The target is the [ribosomal protein bS18]-alanine N-acetyltransferase from Vibrio: MPNLIPLASTHLDSVWQIESTAHTHPWKRSMIDDLASRGAMHFAFEDDEQLVGYFYAQNIVGEVTLLNVAVAPEKQGQGIGTQLIESFIELCESQNVESIWLEVRDSNKKAQALYLNAGFNEVDRRRNYYPTATGREDAIIMSYLCL

The starting design was a 94-residue minibinder: NEELTPEEEKRFKERYKEERHKYQQKYQQVYFAMKRGDPVDKKEARKILRDFKRFLKRSKKMLRKSKDPLNKGRLARTSKVEKMVDLLLKLLDQ

Backbone model:
Amino acid sequence: MPNLIPLASTHLDSVWQIESTAHTHPWKRSMIDDLASRGAMHFAFEDDEQLVGYFYAQNIVGEVTLLNVAVAPEKQGQGIGTQLIESFIELCESQNVESIWLEVRDSNKKAQALYLNAGFNEVDRRRNYYPTATGREDAIIMSYLCL
Amino acid sequence: NEELTPEEEKRFKERYKEERHKYQQKYQQVYFAMKRGDPVDKKEARKILRDFKRFLKRSKKMLRKSKDPLNKGRLARTSKVEKMVDLLLKLLDQ
Repeated sequence: MPNLIPLASTHLDSVWQIESTAHTHPWKRSMIDDLASRGAMHFAFEDDEQLVGYFYAQNIVGEVTLLNVAVAPEKQGQGIGTQLIESFIELCESQNVESIWLEVRDSNKKAQALYLNAGFNEVDRRRNYYPTATGREDAIIMSYLCL
Repeated sequence: NEELTPEEEKRFKERYKEERHKYQQKYQQVYFAMKRGDPVDKKEARKILRDFKRFLKRSKKMLRKSKDPLNKGRLARTSKVEKMVDLLLKLLDQ
């Protein structure tokens, strides 16, 4: 069972390798390296000291935004994504978080399904929010109520 | 007032997680529509809110019996949401 460990500078090269290969629209390296932002809630997901995933989140007074999440490509299809999202929700509950928010590209149906199965709901839509190669696409705003 | 057995704890956790998922989904749709000022079907919104309130009351009863250390936080958050449900029901009557 993988475990959450706070992201540290020693993880960042491995995180970058996953980020650049797991996402169609990866963050810039400078954003990956920024561990000291206000409310930072950034964690590695490790199995036997091997990085298998990670998330970046921000906690502002019990309102958490999930900013980025990834699973190593060679570990996809093994339920690791579900385990990561469930571990993230449990961490939020342990910190008495009231609600969790995220934005996801309309085209990213796989991530949307992952979040829906974990208990997130679509609560809004921001039209033409994300650029694409040929134009723009909507952002789906999803929320999880921590009960 | 009785504490749950380990088997009852397991069953409660599984059912609670599954039921919470369905009830909160409908609640959030109503909550955010009202917060944005979008029109809502008042009859359907009241039904959703009342059903959610019944779930929250049942849940608090079982959460008090459970030994899960996270339940103190869950009880507090559940009570806060219940107050929001009451406020939303009042607003629908205006």

The site centered on the target's C-terminal stretch, S143 to L147, which offers two hydrophobic leucines. The binder's first helix ran across this stretch and on to target N121, V123 and W101. Its second helix touched L147, and its third met the target's acidic E93 and E98.

All structures and binding outcomes here came from prediction, and none was measured. Each variant was built on the best design so far, the incumbent, and compared with it.

The first change was Q25→R in helix 1, where glutamine rested against target N121. The variant ranked higher and became the incumbent. Arginine kept the contact and added a hydrogen bond to N121, while binder R77 gained one to the backbone of target L147. Arginine's longer reach may suit this polar spot.

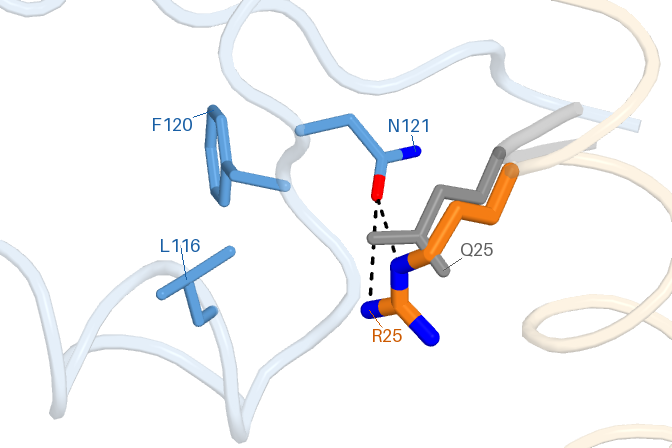
Q25→R near target L116, F120 and N121, with the old side chain gray, the new one orange and target residues blue. In every panel, a dashed line is a polar contact in that particular model; a bond that most other predictions lack is treated as absent in the text.

Further along helix 1, F32→T replaced a ring that lay against target W101 and V123. The modelled interaction got much weaker. Threonine kept V123 but lost W101, probably because it is too small to span both hydrophobic side chains.

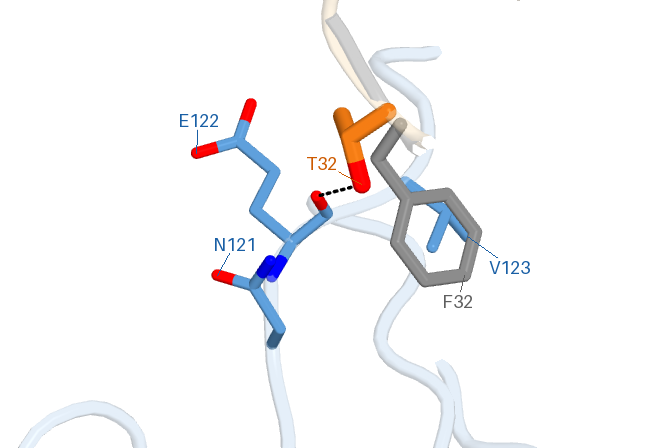
F32→T near target N121, E122 and V123, with the old binder overlaid on the new pose.

H21→T and R25→I came together. The histidine had touched target G119 and hydrogen-bonded to the A118 backbone, and the arginine had bonded to N121. The calculation disfavored the pair. Threonine only grazed G119, and isoleucine kept touching N121 but bonded to it through the backbone. Shorter side chains may cover this edge less well, though neither change was isolated.

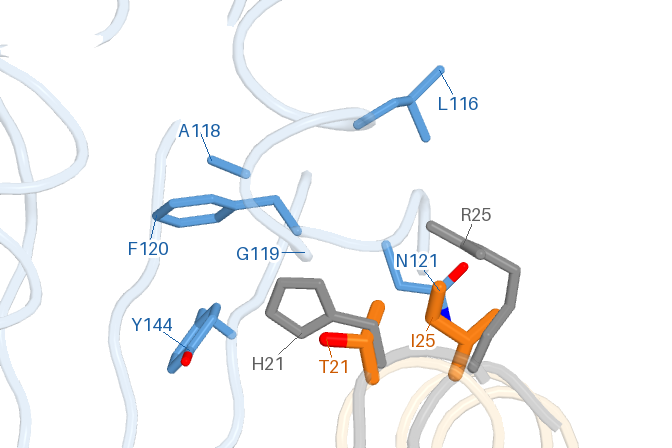
H21→T and R25→I beside target A118, G119, N121 and Y144.

In helix 3, R74→I exchanged an arginine that formed a salt bridge with target E93 and leaned on L147. The variant ranked far lower. It could not be placed reliably on the target, so there were no new contacts to explain the drop.

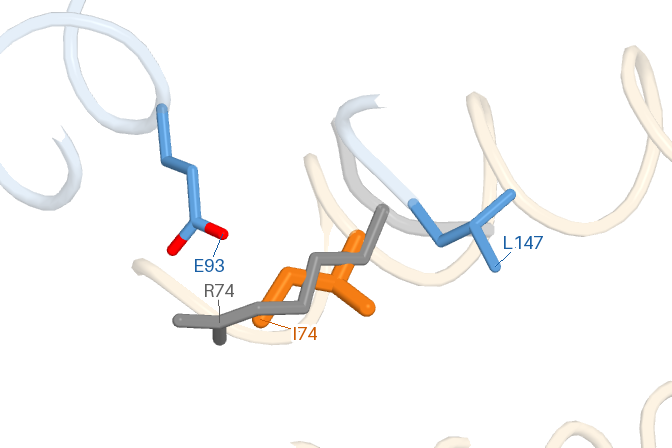
R74→I with target E93 and L147, the variant overlaid on the earlier design's pose.

The next variant combined Q24→L, at a glutamine touching target L145, with K80→A, at a lysine salt-bridged to target E98. It was predicted to impair binding severely. Alanine made no lasting contact, leucine met Y144 and L147 instead of L145, and neighboring helix 1 contacts rearranged. Both the missing charge pair and the rearrangement could have contributed.

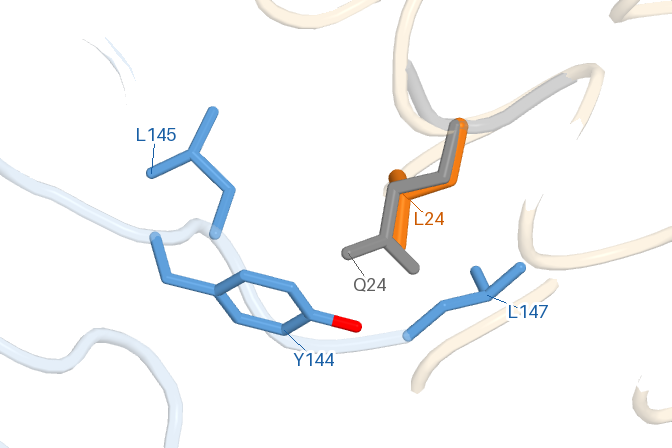
Q24→L near target Y144, L145 and L147, with the old binder overlaid on the new pose.

K80→A was then made alone, again replacing the helix 3 partner of target E98. It ranked lower, though less drastically than the pair. Alanine has neither the length nor the charge to engage that glutamate, which likely explains the cost. The comparison suggests that Q24→L had added a penalty of its own.

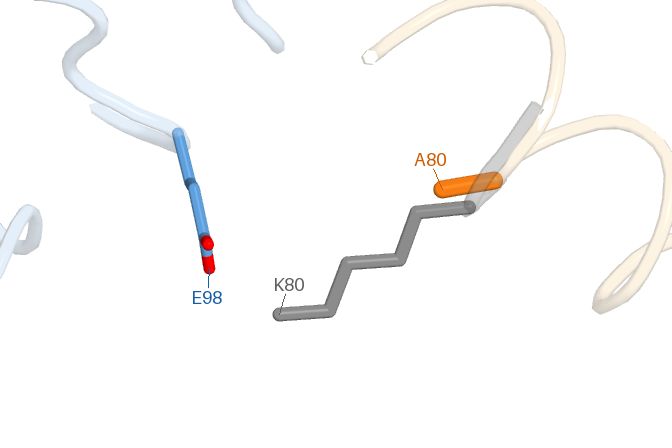
K80→A opposite target E98.

In helix 2, F52→L altered a residue that sat against target L147. The calculation strongly disfavored it. Leucine still reached L147, but binder H21, Q24 and R25 lost their packing against target G119, L145 and N121, and other contacts appeared. The larger ring may help hold helix 1 in position.

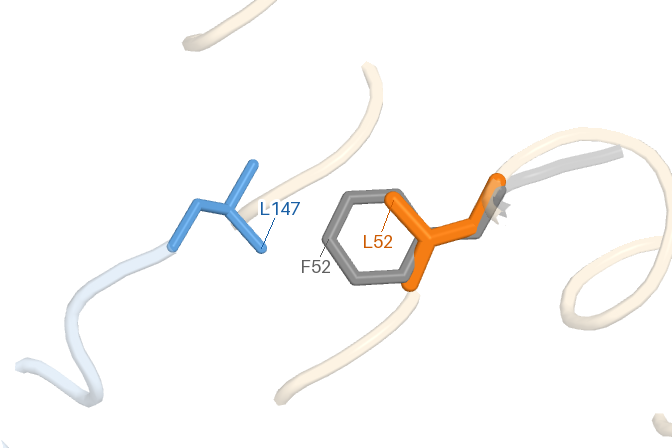
F52→L beside target L147, with the old binder overlaid on the new pose.

Nearby, F55→M changed a ring that only brushed target L147. The ranking was essentially unchanged, and the incumbent stayed. Methionine made the same glancing contact, suggesting that this position contributes little directly.

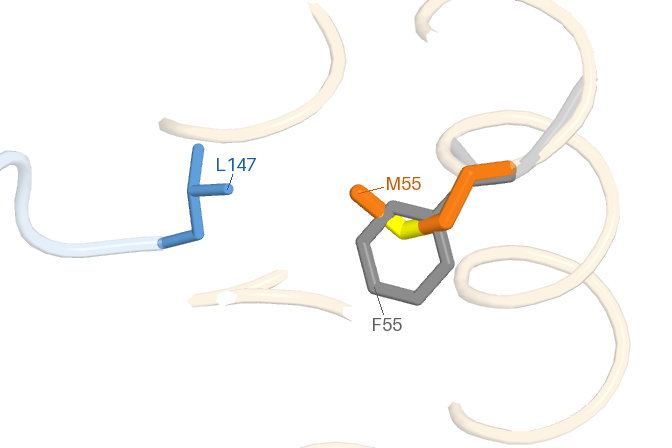
F55→M near target L147.

Y16→V, at a helix 1 tyrosine on the fringe of target L147, was paired with R74→I, at the arginine contacting E93 and L147. The modelled interaction got weaker. Valine had no stable contact, and isoleucine retained L147 without the salt bridge. Binder R77 and K80 also lost contacts, so R74 may help seat helix 3. The contacts do not explain why this pair fared less badly than R74→I alone.

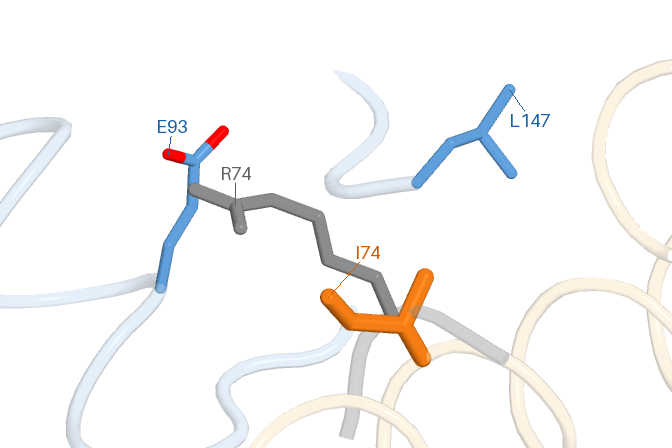
R74→I beside target E93 and L147.

F32→D put an acid in place of the ring covering target W101 and V123. This variant ranked far below the incumbent. Like threonine, aspartate kept only V123. The shared loss of W101 points to a need for a large nonpolar surface, and moving a charge out of water may have added to the cost.

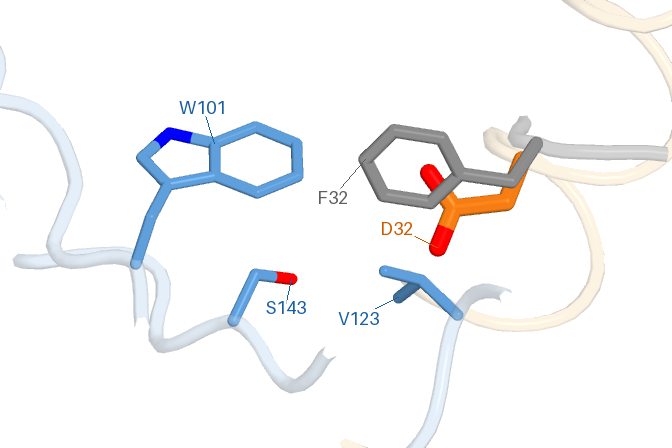
F32→D with target W101, V123 and S143.

R20→T and T78→S were made together. In helix 1, R20 had formed a salt bridge with target E93, hydrogen-bonded to Y144 and touched L147, while T78 in helix 3 merely skimmed L147. The pair was predicted to improve binding, and both changes joined R25 in the incumbent. Threonine kept only the L147 contact, and serine remained peripheral. Meanwhile, binder Y16, H21 and Q28 settled against target L147, Y144 and V123, respectively, although some other contacts disappeared. A smaller residue at 20 may have let helix 1 fit more snugly, but the credit cannot be divided between the changes.

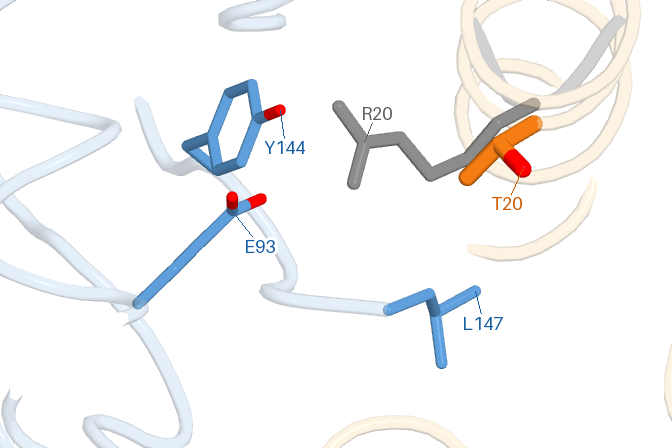
R20→T near target E93, Y144 and L147.

L70→Q made a helix 3 residue polar where it lay across target E93 and S94. The calculation showed no real preference, so leucine was retained. Glutamine touched only S94, which suggests that the E93 contact here was dispensable.

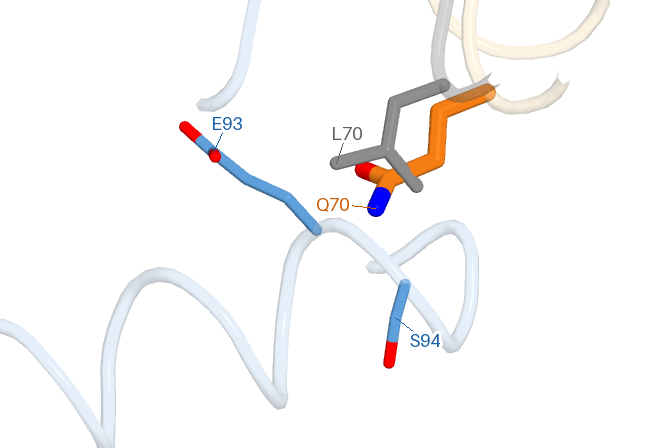
L70→Q beside target E93 and S94.

T20→K and Q24→R added positive charge to helix 1. Threonine had touched target L147, and glutamine had both contacted L145 and bonded to its backbone. The variant ranked lower. Lysine formed a salt bridge with E93 and arginine bonded to the G119 and L145 backbones, but binder Y16 lost L147, and H21 lost its G119 contact and Y144 hydrogen bond. The longer side chains may have gained their polar bonds by displacing their neighbors.

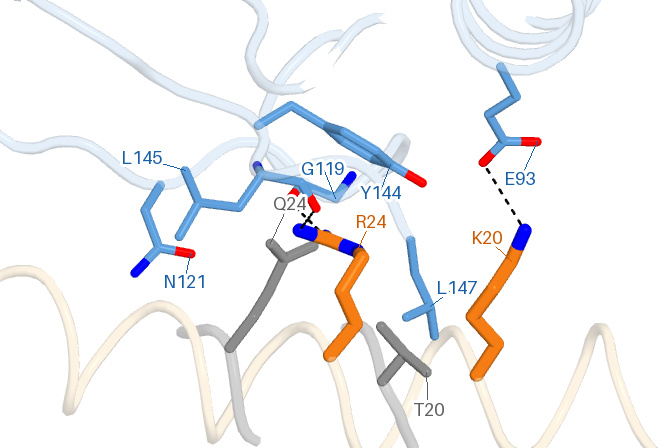
T20→K and Q24→R among target E93, G119, Y144, L145 and L147.

R77→H replaced a helix 3 arginine that lay against target E98 and C146 and hydrogen-bonded to N96 and the C146 backbone. It was heavily disfavored by the calculation, and no dependable bound arrangement emerged. Histidine is shorter and usually uncharged, so it plausibly could not span the same partners.

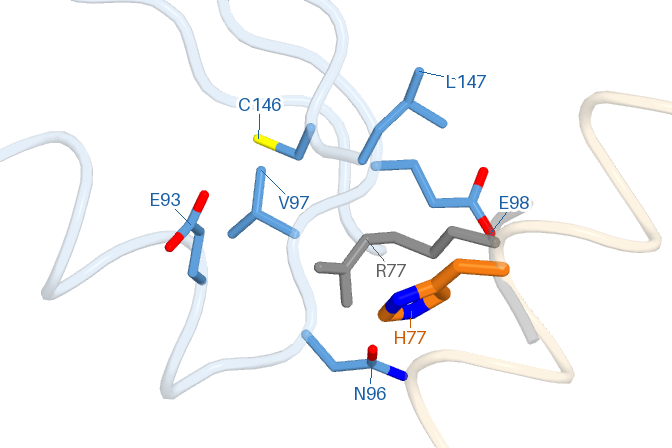
R77→H near target N96, E98 and C146, the variant overlaid on the earlier design's pose.

Q29→N shortened a helix 1 side chain with no consistent target contact. Predicted binding stayed about level, and the change was not kept. Asparagine gained a hydrogen bond to target N121 while binder R25 and Q28 lost theirs, so N121 seems simply to have traded partners.

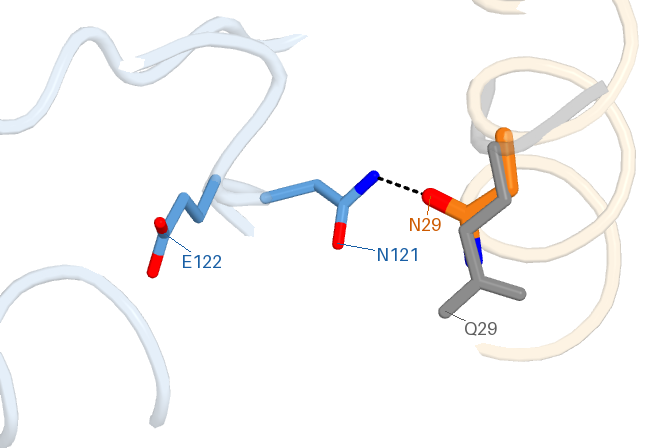
Q29→N near target N121 and E122.

K22→E reversed the charge of another helix 1 residue without a regular target partner. It ranked alongside the incumbent, which remained in place. Glutamate found no partner either, so the charge probably sat too far away to matter.

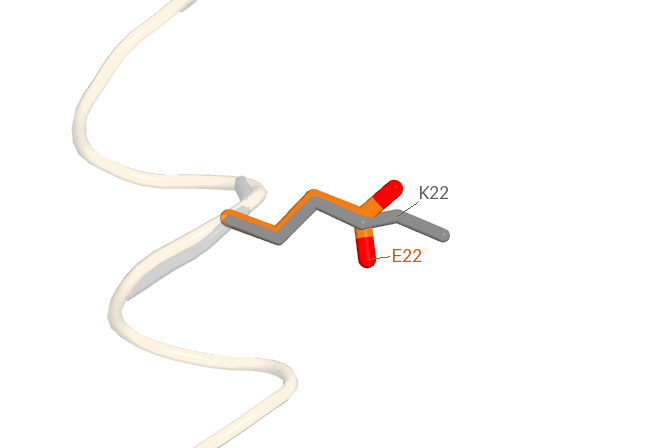
K22→E, with no target residue close enough to draw.

H21→I was combined with L70→Q. Histidine had touched target G119 and Y144, hydrogen-bonding to the latter, and leucine had covered E93 and S94. The modelled interaction was about as strong as before, and neither change was adopted. Isoleucine kept G119 and glutamine kept S94. Binder R74 also lost its salt bridge to target E93, which hints that this arginine offers more than that bond alone.

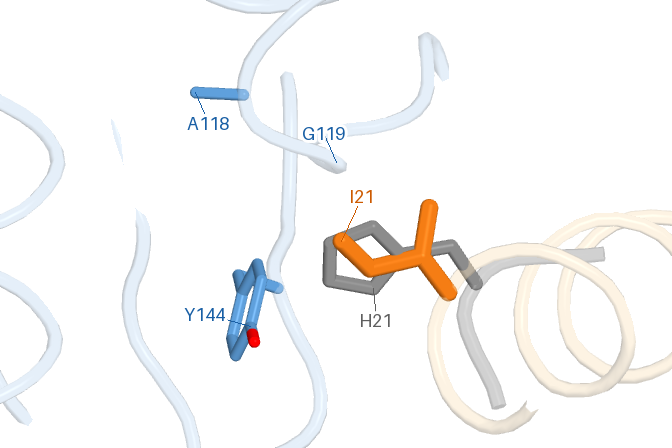
H21→I beside target A118, G119 and Y144.

R25→Q restored the starting residue where arginine touched and hydrogen-bonded to target N121. The reversal was predicted to impair binding. Glutamine kept the contact but lost the bond, mirroring the first variant and supporting the idea that a longer hydrogen-bond donor suits this position.

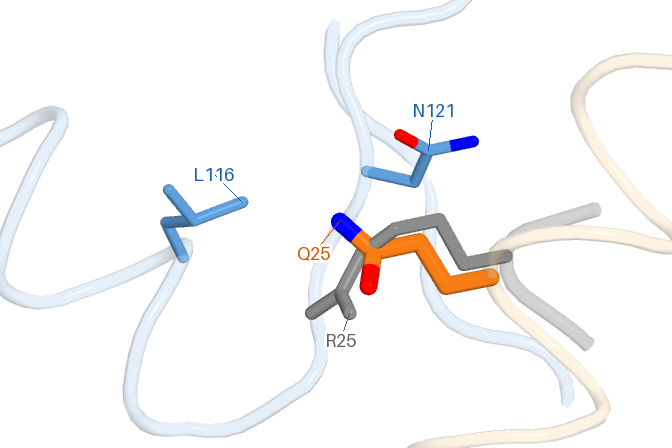
R25→Q near target L116 and N121.

The best design overall carried Q25→R, R20→T and T78→S. It ranked far above the starting design, and its interface was predicted with confidence.

Its sequence was: NEELTPEEEKRFKERYKEETHKYQRKYQQVYFAMKRGDPVDKKEARKILRDFKRFLKRSKKMLRKSKDPLNKGRLARSSKVEKMVDLLLKLLDQ

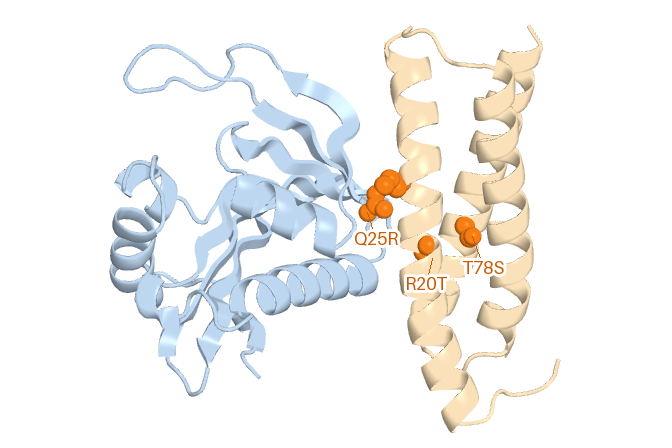
The whole final complex, with the target pale blue, the binder pale orange and side chains that differ from the start as orange spheres.

Against this target, the predictions favor hydrophobic cover flanked by long, basic side chains. Phenylalanine is preferred at binder position 32, over target W101 and V123, and at 52, against L147. Binder Y16, Y27 and V81 complete the modelled cover of the target's terminal leucines. Around these, the calculation favors arginine at 25 for target N121, arginine at 74 for E93 and L147, arginine at 77 for N96, E98 and C146, and lysine at 80 for E98. Compact threonine at 20 is favored together with serine at 78, with glutamine retained at 24.

The predictions argue against shrinking the phenylalanines at 32 and 52, shortening those basic side chains, or crowding both 20 and 24 with long, charged ones. Binder positions 22, 29, 55 and 70 tolerated the changes tried, as did 21 with isoleucine. A new salt bridge or hydrogen bond did not guarantee better predicted binding, so each is best weighed against what its neighbors lose.